User: I have a target and a starting minibinder, and I want to learn from each mutation to the binder in turn. The target is an endonuclease domain-containing protein from Caulobacteraceae, possibly one domain of it: MRKALTPPEGRLWAVLKRLRAEGFHFRRQAPFRGYFLDFVCHSRRLVIEVDGRMHEHRLEHDRIRDEVLAREGYRTIRIPNEAIRDNFEGVMVQIRTALGFDPTRLGCADPPSP
The starting binder has 73 residues: GYLMSEDDYYELEDFAEDVFYRLKHGNKDVVRYKDNYFDEKEFKEIIKKFYYENIKKYKTFEELKEKAIEFAQ

Predicted starting complex, target first:
């Protein structure tokens, strides 16, 4: 059973689902490596976390989590609830910029993946 | 997403994706299964078939997922 999204999360999710038509298959509330990710696009190794949770003691947890995911090429961007509410166009520019980066092609001299 | 039918279909696609990403190596988007390498699309179809053949045998999606992982090694 799916839990209700907060209004900012719902607004963002509606648009992220539409990006599937462009080949960016976002999921929400996705389990990965012991974490639950707010939104993830696995093919672009992009994780999006909406900042609306308790944050007083989570900065070190977030840092550790980002490092664990970064070992597999994932980039995490954190988007404040206020930005979704007040500057959604800027949020989408940030996301589309992040989607333009393809971590599977890192390094000019790297050999092709098997 | 709040549609009930979309949730059911989304869970199957997500189920297959979860199995794939559990089994793939590092940054490579392939899984080795029965001496062949499969990309995400190909492997998901194998797992979806496993899902349909086995969904009634287990009590939870998590249990079924564990069995799918065992099935695919």
């Amino acid at each position: 059973m799916r839990k209700a999204l907060t209004p900012p999360e719902g607004r963002l999710w509606a648009v992220l689902k539409r990006l599937r038509a462009e080949g960016f298959h976002f999921r929400r509330q996705a389990p990965f490596r012991g974490y639950f990710l707010d939104f993830v696009c696995h093919s672009r190794r992009l994780v999006i976390e909406v900042d609306g949770r308790m944050h007083e003691h989570r900065l070190e947890h977030d840092r550790i989590r980002d490092e664990v995911l970064a070992r597999e090429g994932y980039r995490t961007i954190r988007i404040p609830n206020e930005a979704i509410r007040d500057n959604f166009e800027g949020v989408m520019v940030q996301i589309r910029t992040a989607l333009g980066f393809d971590p599977t092609r890192l390094g000019c001299a790297d050999p092709p993946s098997p | 997403g709040y549609l009930m039918s979309e949730d059911d279909y989304y869970e199957l696609e997500d189920f297959a994706e979860d199995v794939f990403y559990r089994l793939k190596h590092g940054n490579k988007d392939v899984v080795r299964y029965k001496d062949n390498y499969f990309d995400e699309k190909e492997f998901k179809e194998i797992i979806k078939k496993f899902y349909y053949e086995n969904i009634k045998k287990y009590k939870t999606f998590e249990e079924l997922k564990e069995k799918a992982i065992e099935f695919a090694q």
How does it sit on the target?

Reply: The model can't place it with any confidence, so no contact can be described yet. Everything here, structures and binding effects alike, is computed rather than measured, and could be wrong. Each mutant below is built on the incumbent, the best design so far.

User: First, D8E + Y9D + R22E + R32K. Residues 8 and 9 are in a loop near the start, 22 is in the first helix and 32 in a strand. None has a reliable contact yet. Verdict?

Reply: Predicted beneficial, so this mutant becomes the incumbent. It now has a confident pose. Asp9 forms a salt bridge with the target's Lys17, and the backbone of Glu22 hydrogen-bonds to the target's Arg33. Glu8 and Lys32 hold no steady contact. New acids near basic residues probably help, but the four mutations can't be separated.

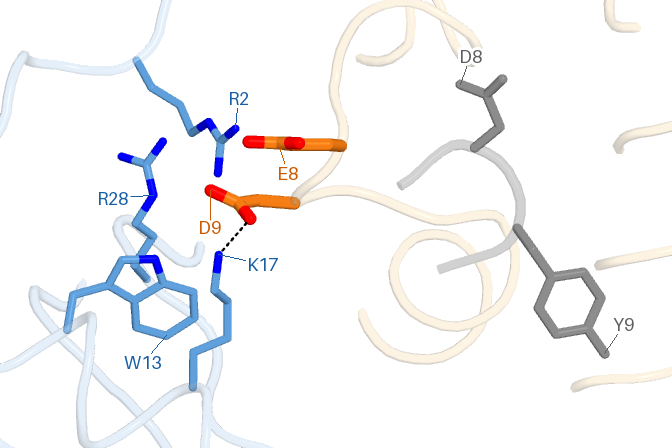
Y9D and D8E in close-up, with the old side chains gray, the new ones orange and the target's Arg2, Trp13, Lys17 and Arg28 blue. These views use one predicted model apiece and draw its polar contacts as dashes; the text counts only contacts that most of the models share.

User: Now Y2M + D7P + Y21Q + N27L. In the incumbent, Tyr2 touches nothing steadily, while Asp7 pairs with the target's Arg2. Tyr21, in the first helix, lies against the target's Phe32 and His42, and its backbone bonds to Arg33. Asn27, in the next loop, sits against Glu72, its side chain bonding to the backbone of Gly73 and its own backbone to Arg45. Does the mutant gain or lose affinity?

Reply: It is predicted to lose affinity, and the incumbent stays. The model no longer gives a dependable pose, so there are no new contacts to read. Glutamine has no aromatic ring to offer Phe32 and His42, which may be part of the cost, though any of the four could contribute.

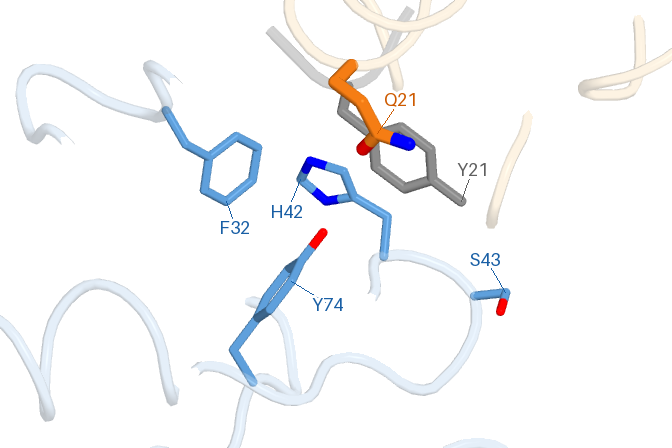
Y21Q in close-up, with the target's Phe32, His42, Ser43 and Tyr74.

User: Could D7E + E17W + E22R + N27R boost binding? Asp7 still pairs with the target's Arg2, and Asn27 keeps its contacts with Arg45, Glu72 and Gly73. Glu17 forms a salt bridge with the target's Arg27 and leans on His42. Glu22 bonds to Arg33 through its backbone.

Reply: No, it is predicted to weaken binding by a large margin, and the incumbent is kept. Confidence in the pose is lost again. The mutant removes one acid and turns another into a base close to target arginines, so lost attraction is a plausible cause, shared in unknown proportions.

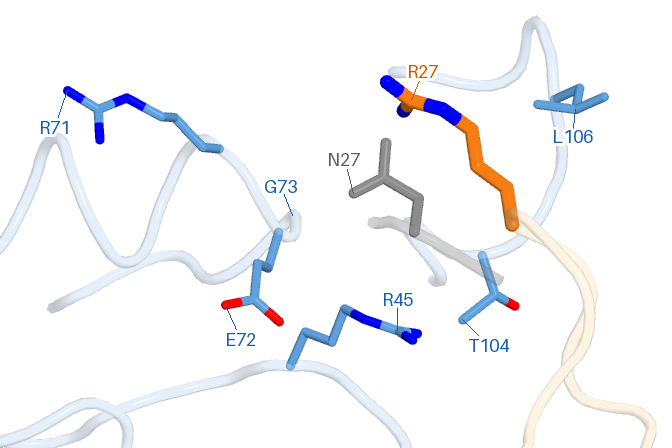
N27R in close-up, with the target's Arg45, Arg71, Glu72, Gly73, Thr104 and Leu106.

User: Say we engineer D18I + G26K + K28Y + K65I into the binder. Asp18, in the first helix, bridges to the target's Arg27 and touches Pro31. The others make only slight contacts: Gly26 with Glu72, Lys28 with Arg45, and Lys65, in the third helix, with Pro31. Gain, loss or no real change?

Reply: A large loss, by prediction, so nothing carries forward. The mutant has no trustworthy placement. Isoleucine can't replace the charge that Asp18 offers Arg27, which is the likeliest single harm, but the group hides each mutation's share.

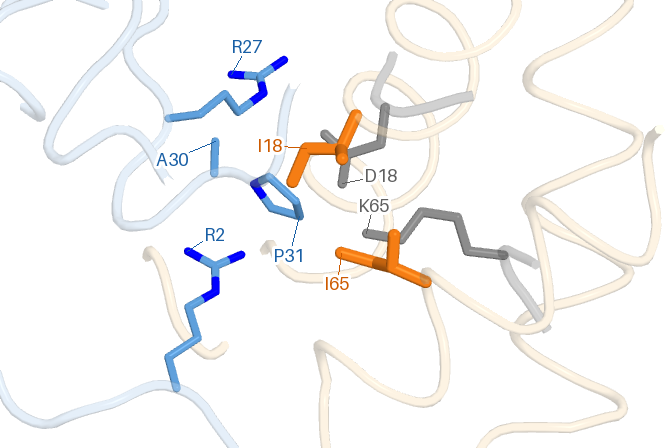
D18I and K65I in close-up, with the target's Arg2, Arg27, Ala30 and Pro31.

User: Does D14N + E17R + D18N + L23F improve recognition? Asp14, Glu17 and Asp18 all form salt bridges with the target's Arg27. Asp14 also hydrogen-bonds to the target's His25, Glu17 touches His42 and Asp18 touches Pro31. Leu23 only grazes Arg33.

Reply: No, recognition is predicted to worsen greatly, and the incumbent holds. The pose becomes unreliable. Three acids facing Arg27 are gone, one of them replaced by another arginine, so lost charge pairing is a reasonable inference for the group as a whole.

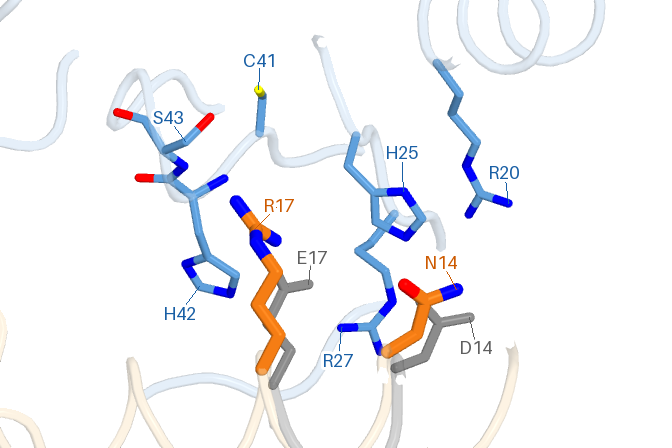
D14N and E17R in close-up, laid onto the earlier design's pose, with the target's Arg20, His25, Arg27, Cys41, His42 and Ser43.

User: Verdict on D9M + D14Q + Y21H + K24E? Asp9 pairs with the target's Lys17, Asp14 with Arg27 and His25, and Tyr21 lies against Phe32 and His42. Lys24, in the loop after the first helix, forms a salt bridge with the target's Glu72 and bonds to Arg33 through its backbone, though its charge also sits near Arg45.

Reply: Strongly detrimental, by prediction; the incumbent is unchanged. The model can't settle on a pose. Two acids lose their charge near basic residues, and Lys24 becomes an acid beside Glu72. Each swap looks unfavorable on charge grounds, but none is isolated.

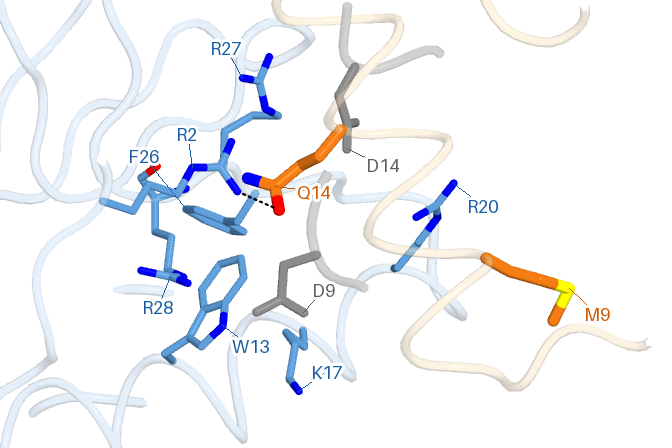
D14Q and D9M in close-up, with the target's Trp13, Lys17, Arg20, Arg27 and Arg28 among the residues drawn.

User: Tell me whether D7E + K24E + Y58I + A72L gains or loses affinity. Asp7 pairs with the target's Arg2 and Lys24 with Glu72, while Tyr58 and Ala72 have no steady contact.

Reply: It is expected to lose affinity, and the incumbent remains. Again the pose can't be trusted. Glutamate at 24 would escape the like charge of Arg45 but face the like charge of Glu72, a possible cause that this group can't confirm.

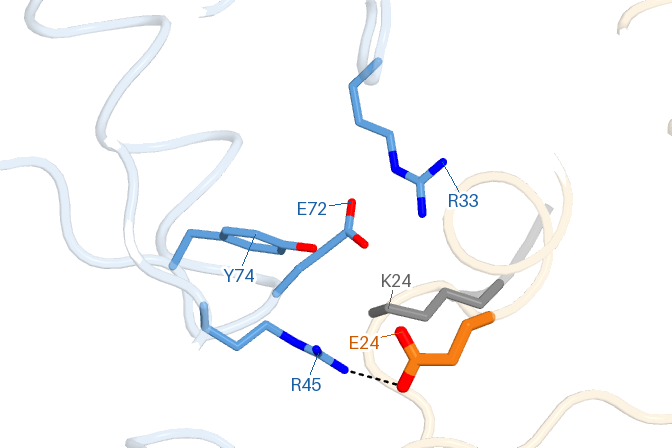
K24E in close-up, with the target's Arg33, Arg45, Glu72 and Tyr74.

User: Could H25K on its own boost binding? The binder's His25, in the same loop, brushes the target's Arg33 and Glu72.

Reply: No, binding is predicted to stay level, so the mutation isn't adopted. Lys25 makes no steady contact. The histidine was contributing little there, which fits the absence of any real change.

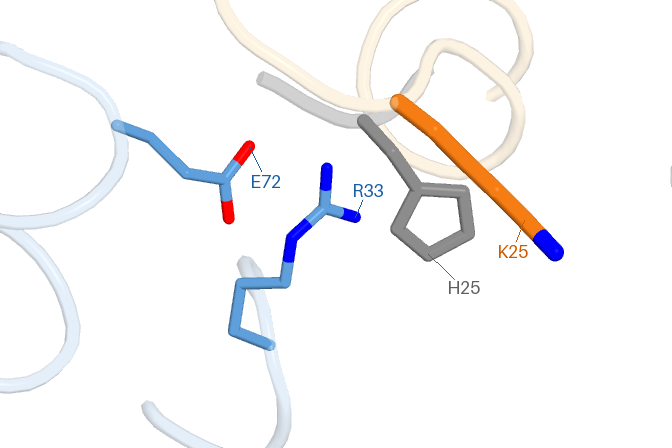
H25K in close-up, with the target's Arg33 and Glu72.

User: Say we engineer D7T + E17I + Y21W + K28Y. Asp7 pairs with the target's Arg2, Glu17 with Arg27, and Tyr21 sits on Phe32 and His42. Lys28 grazes Arg45. Gain, loss or no real change?

Reply: A predicted loss, and the incumbent stays. No reliable pose emerges. Two acids that paired with arginines become uncharged, which may outweigh the larger aromatic ring at 21, but the separate effects are unknown.

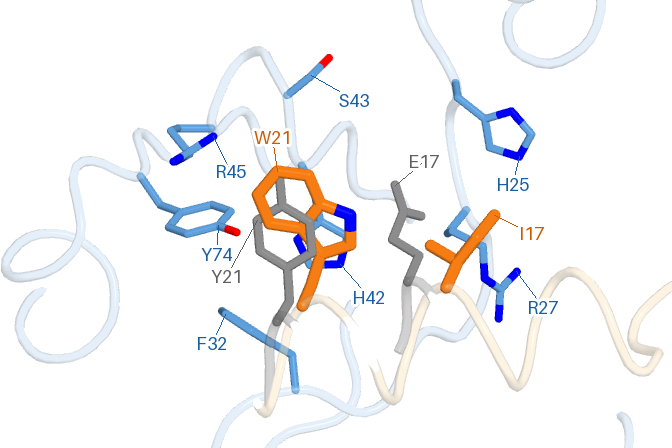
Y21W and E17I in close-up, with the target's Arg27, Phe32, His42 and Arg45 among the residues drawn.

User: Does K28S alone improve recognition? Lys28 has only that slight contact with the target's Arg45.

Reply: No; recognition is predicted to be unaffected, and the incumbent is kept. Ser28 grazes Arg45 just as lightly. Elsewhere, the binder's Glu11 gains a salt bridge with the target's Arg20, and Tyr21 a hydrogen bond to Arg45. Removing a positive charge near Arg45 seems harmless, yet these extra contacts bring no overall gain.

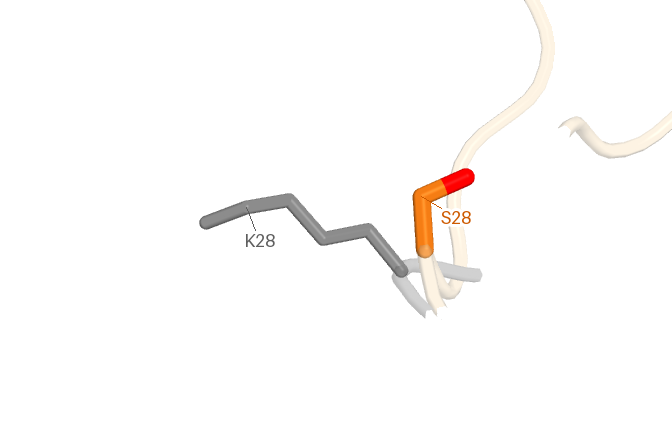
K28S in close-up, with no target residue near enough to be drawn.

User: Verdict on D7E by itself? It keeps the negative charge that pairs with the target's Arg2 but lengthens the side chain.

Reply: Detrimental, by prediction, so Asp7 stays in the incumbent. The mutant's pose isn't dependable. Since the charge is unchanged, the added length is the likely suspect, though no contacts are available to show how.

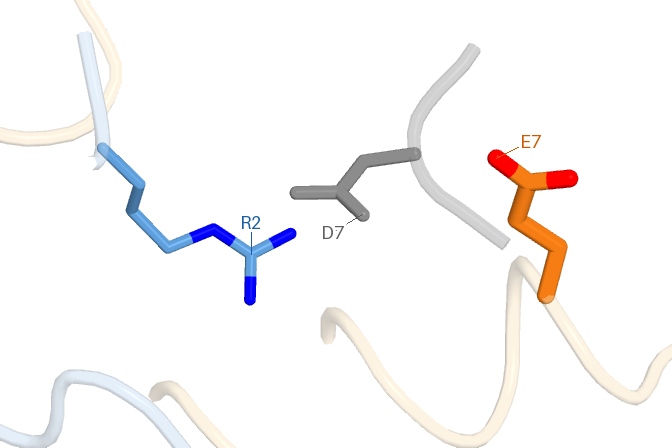
D7E in close-up, laid onto the earlier design's pose, with the target's Arg2.

User: Does E6P + K28S + E53Q + K65L gain or lose affinity? Glu6 and Glu53, the latter in the second helix, touch nothing steadily. Lys28 grazes the target's Arg45, and Lys65 grazes Pro31.

Reply: It is predicted to gain affinity and becomes the incumbent. The backbone of Pro6 now hydrogen-bonds to the target's Arg28, while Asp7 loses its salt bridge with Arg2. Ser28 and Leu65 keep their light contacts, and Gln53 has none. K28S was neutral alone, so the gain probably depends on the other mutations or the combination. Leucine is a sensible nonpolar match for Pro31.

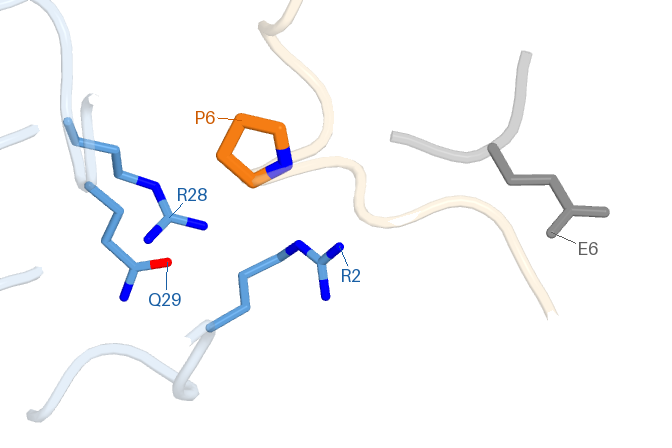
E6P in close-up, the old binder laid onto the new pose, with the target's Arg2, Arg28 and Gln29.

User: Could E17A + Y21M + G26D + S28H boost binding? Glu17 now only leans on the target's His42, and Tyr21 still covers Phe32 and His42. Gly26 and Ser28 make slight contacts with Glu72 and Arg45.

Reply: No, a severe loss of binding is predicted, and the incumbent stands. The pose loses its credibility. The mutant gives up an acid and an aromatic ring and puts a negative charge near Glu72, all plausible harms that can't be ranked.

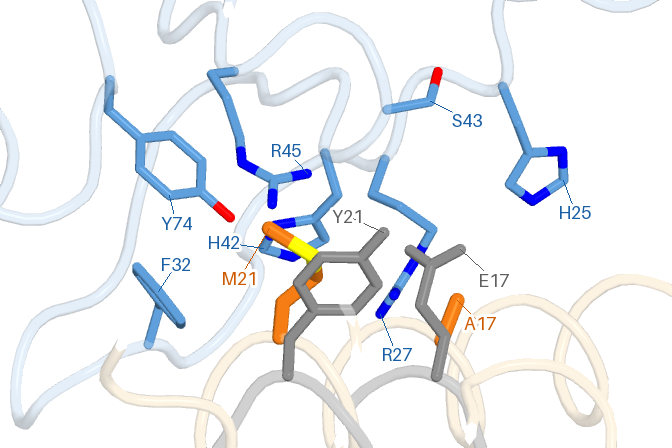
Y21M and E17A in close-up, laid onto the earlier design's pose, with the target's Arg27, Phe32, His42 and Arg45 among the residues drawn.

User: Say we engineer D7E + H25L + F61P + F71Y. Asp7 now forms a salt bridge with the target's Arg28. The binder's His25, and Phe61 and Phe71 in the third helix, have no steady contact. Gain, loss or no real change?

Reply: A predicted gain, and this mutant is the new incumbent. The contacts don't explain it: none of the four new residues touches the target steadily. Asp9 even loses its bonds to the target's Trp13 and Lys17, and Asn27 its backbone bond to Arg45. D7E looked harmful alone in an earlier background, so its effect may depend on its surroundings.

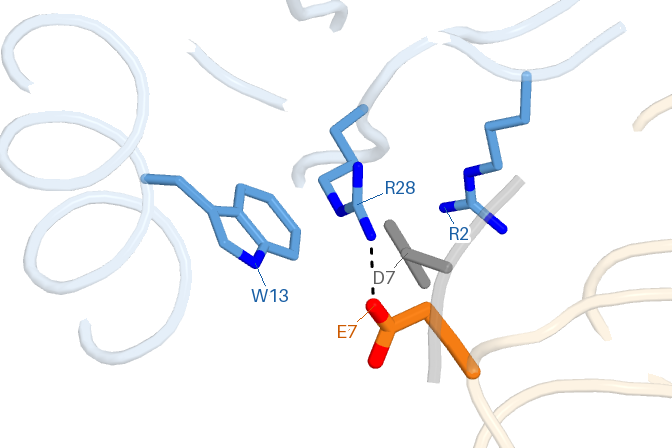
D7E in close-up, with the target's Arg2, Trp13 and Arg28.

User: Does E22W improve recognition? Glu22 now forms a salt bridge with the target's Arg33, and both its side chain and its backbone hydrogen-bond there.

Reply: No, recognition is predicted to worsen greatly, so Glu22 stays. This time the pose is readable. Trp22 lies against the target's Pro31 and Phe32 and keeps the backbone bond to Arg33, and Glu17 gains a hydrogen bond to the target's His25. Those contacts apparently don't repay the lost charge pairing with Arg33.

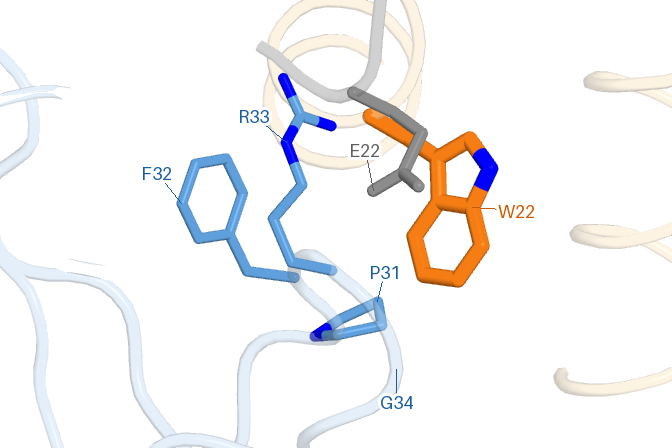
E22W in close-up, with the target's Pro31, Phe32, Arg33 and Gly34.

User: Verdict on M4L + K56G? Both residues are in loops, and neither has a steady contact with the target.

Reply: Beneficial, by prediction, and both mutations carry forward. Leu4 and Gly56 still touch nothing steadily, but Asp9 regains its salt bridge with the target's Lys17. That may contribute, though the contacts don't show how either mutation would bring it about.

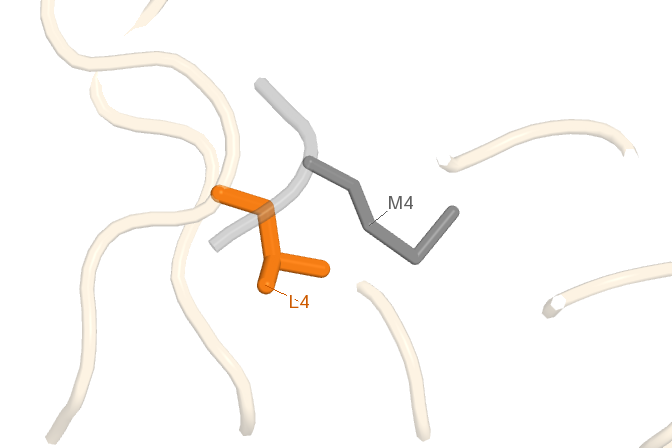
M4L in close-up, with no target residue near enough to be drawn.

User: Does D18E gain or lose affinity? Asp18 pairs with the target's Arg27 and touches Pro31, and glutamate keeps the charge on a longer side chain.

Reply: It is predicted to lose a great deal of affinity, and Asp18 remains. The mutant has no confident placement. With the charge preserved, the likely problem is size: the shorter acid seems to suit this spot better.

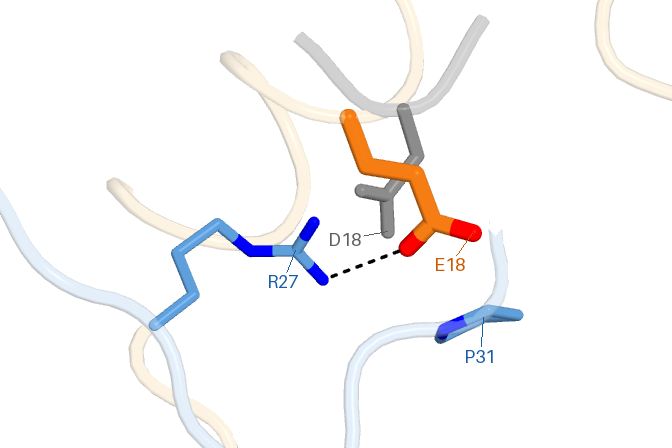
D18E in close-up, with the target's Arg27 and Pro31.

User: Could E8L boost binding? Glu8, in the loop before the first helix, rests against the target's Arg2.

Reply: No, binding is predicted to drop sharply, so the incumbent keeps Glu8. The pose is no longer reliable. Leucine has no charge to offer Arg2, the simplest explanation for the loss.

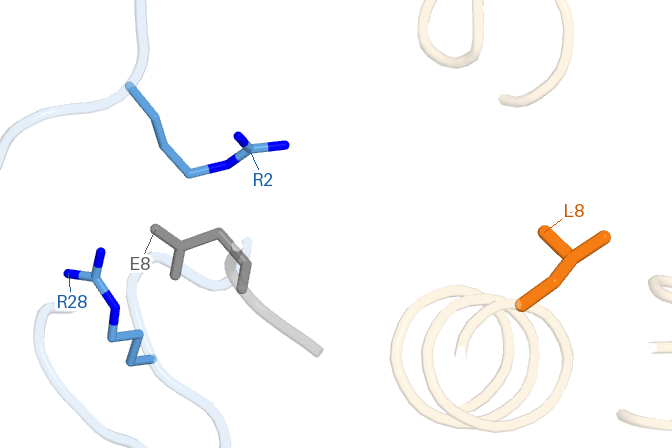
E8L in close-up, laid onto the earlier design's pose, with the target's Arg2 and Arg28.

User: Say we engineer Y58F. Tyr58 is in a loop without steady target contact, and the mutation removes only its hydroxyl group. Gain, loss or no real change?

Reply: A predicted gain, so Phe58 enters the incumbent. It doesn't touch the target steadily either, so the contacts offer no explanation. An effect within the binder itself is possible but not shown.

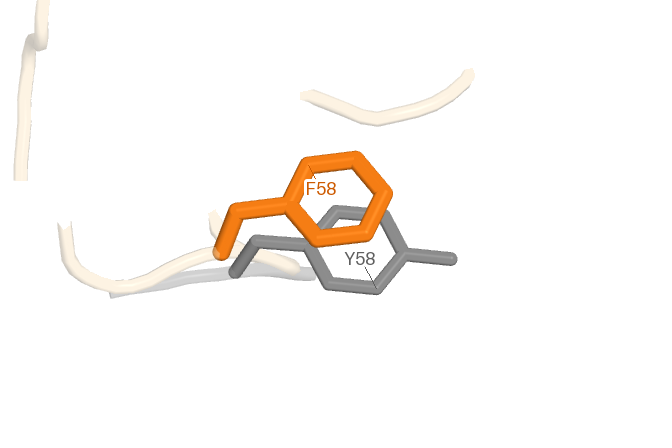
Y58F in close-up, with no target residue near enough to be drawn.

User: Which design is the overall best, and how does it compare with the start?

Reply: The Y58F mutant is the overall best, predicted to be far better than the start, and its modelled interface is confident. Its sequence is: GYLLSPEEDYELEDFAEDVFYELKLGNSDVVKYKDNYFDEKEFKEIIKKFYYQNIGKFKTPEELLEKAIEYAQ

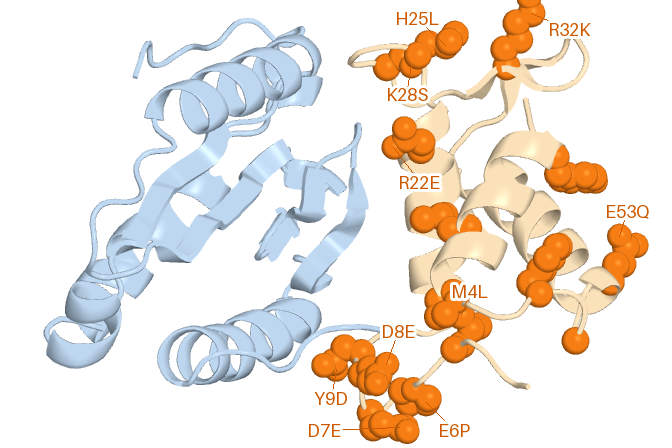
The whole final complex, with the target pale blue, the binder pale orange and the side chains that differ from the start shown as orange spheres.

User: So what does this target want from a binder?

Reply: The predictions favor acids facing its basic surface. In the final model, Asp14, Glu17 and Asp18 pair with the target's Arg27, Asp9 with Lys17 and Arg28, and Asp29 with Arg45, while Glu8 rests on Arg2 and Glu22 bonds to Arg33's backbone. The evidence is firmest at 8, 18 and 22, where single mutations are predicted to cost heavily. Position 18 favors aspartate over the longer glutamate. At 9, 14 and 17, replacing the acid appeared only in losing groups, so the case is weaker.

Tyr21 suits Phe32 and His42. Glutamine, histidine, tryptophan and methionine there all came in losing groups, so tyrosine is the cautious choice. Lys24 suits Glu72, and Asn27 offers polar contact with Arg45 beside Glu72; their replacements also lost only in company. Leu65 gives Pro31 a nonpolar neighbor, and serine is tolerated at 28.

What the predictions advise against is stripping or reversing the acids near these arginines, or trading Glu22's charge for a large aromatic. Position 7 depends on background. Mutations away from the interface, as at 4, 56 and 58, can also be worth trying, even when contacts can't say why.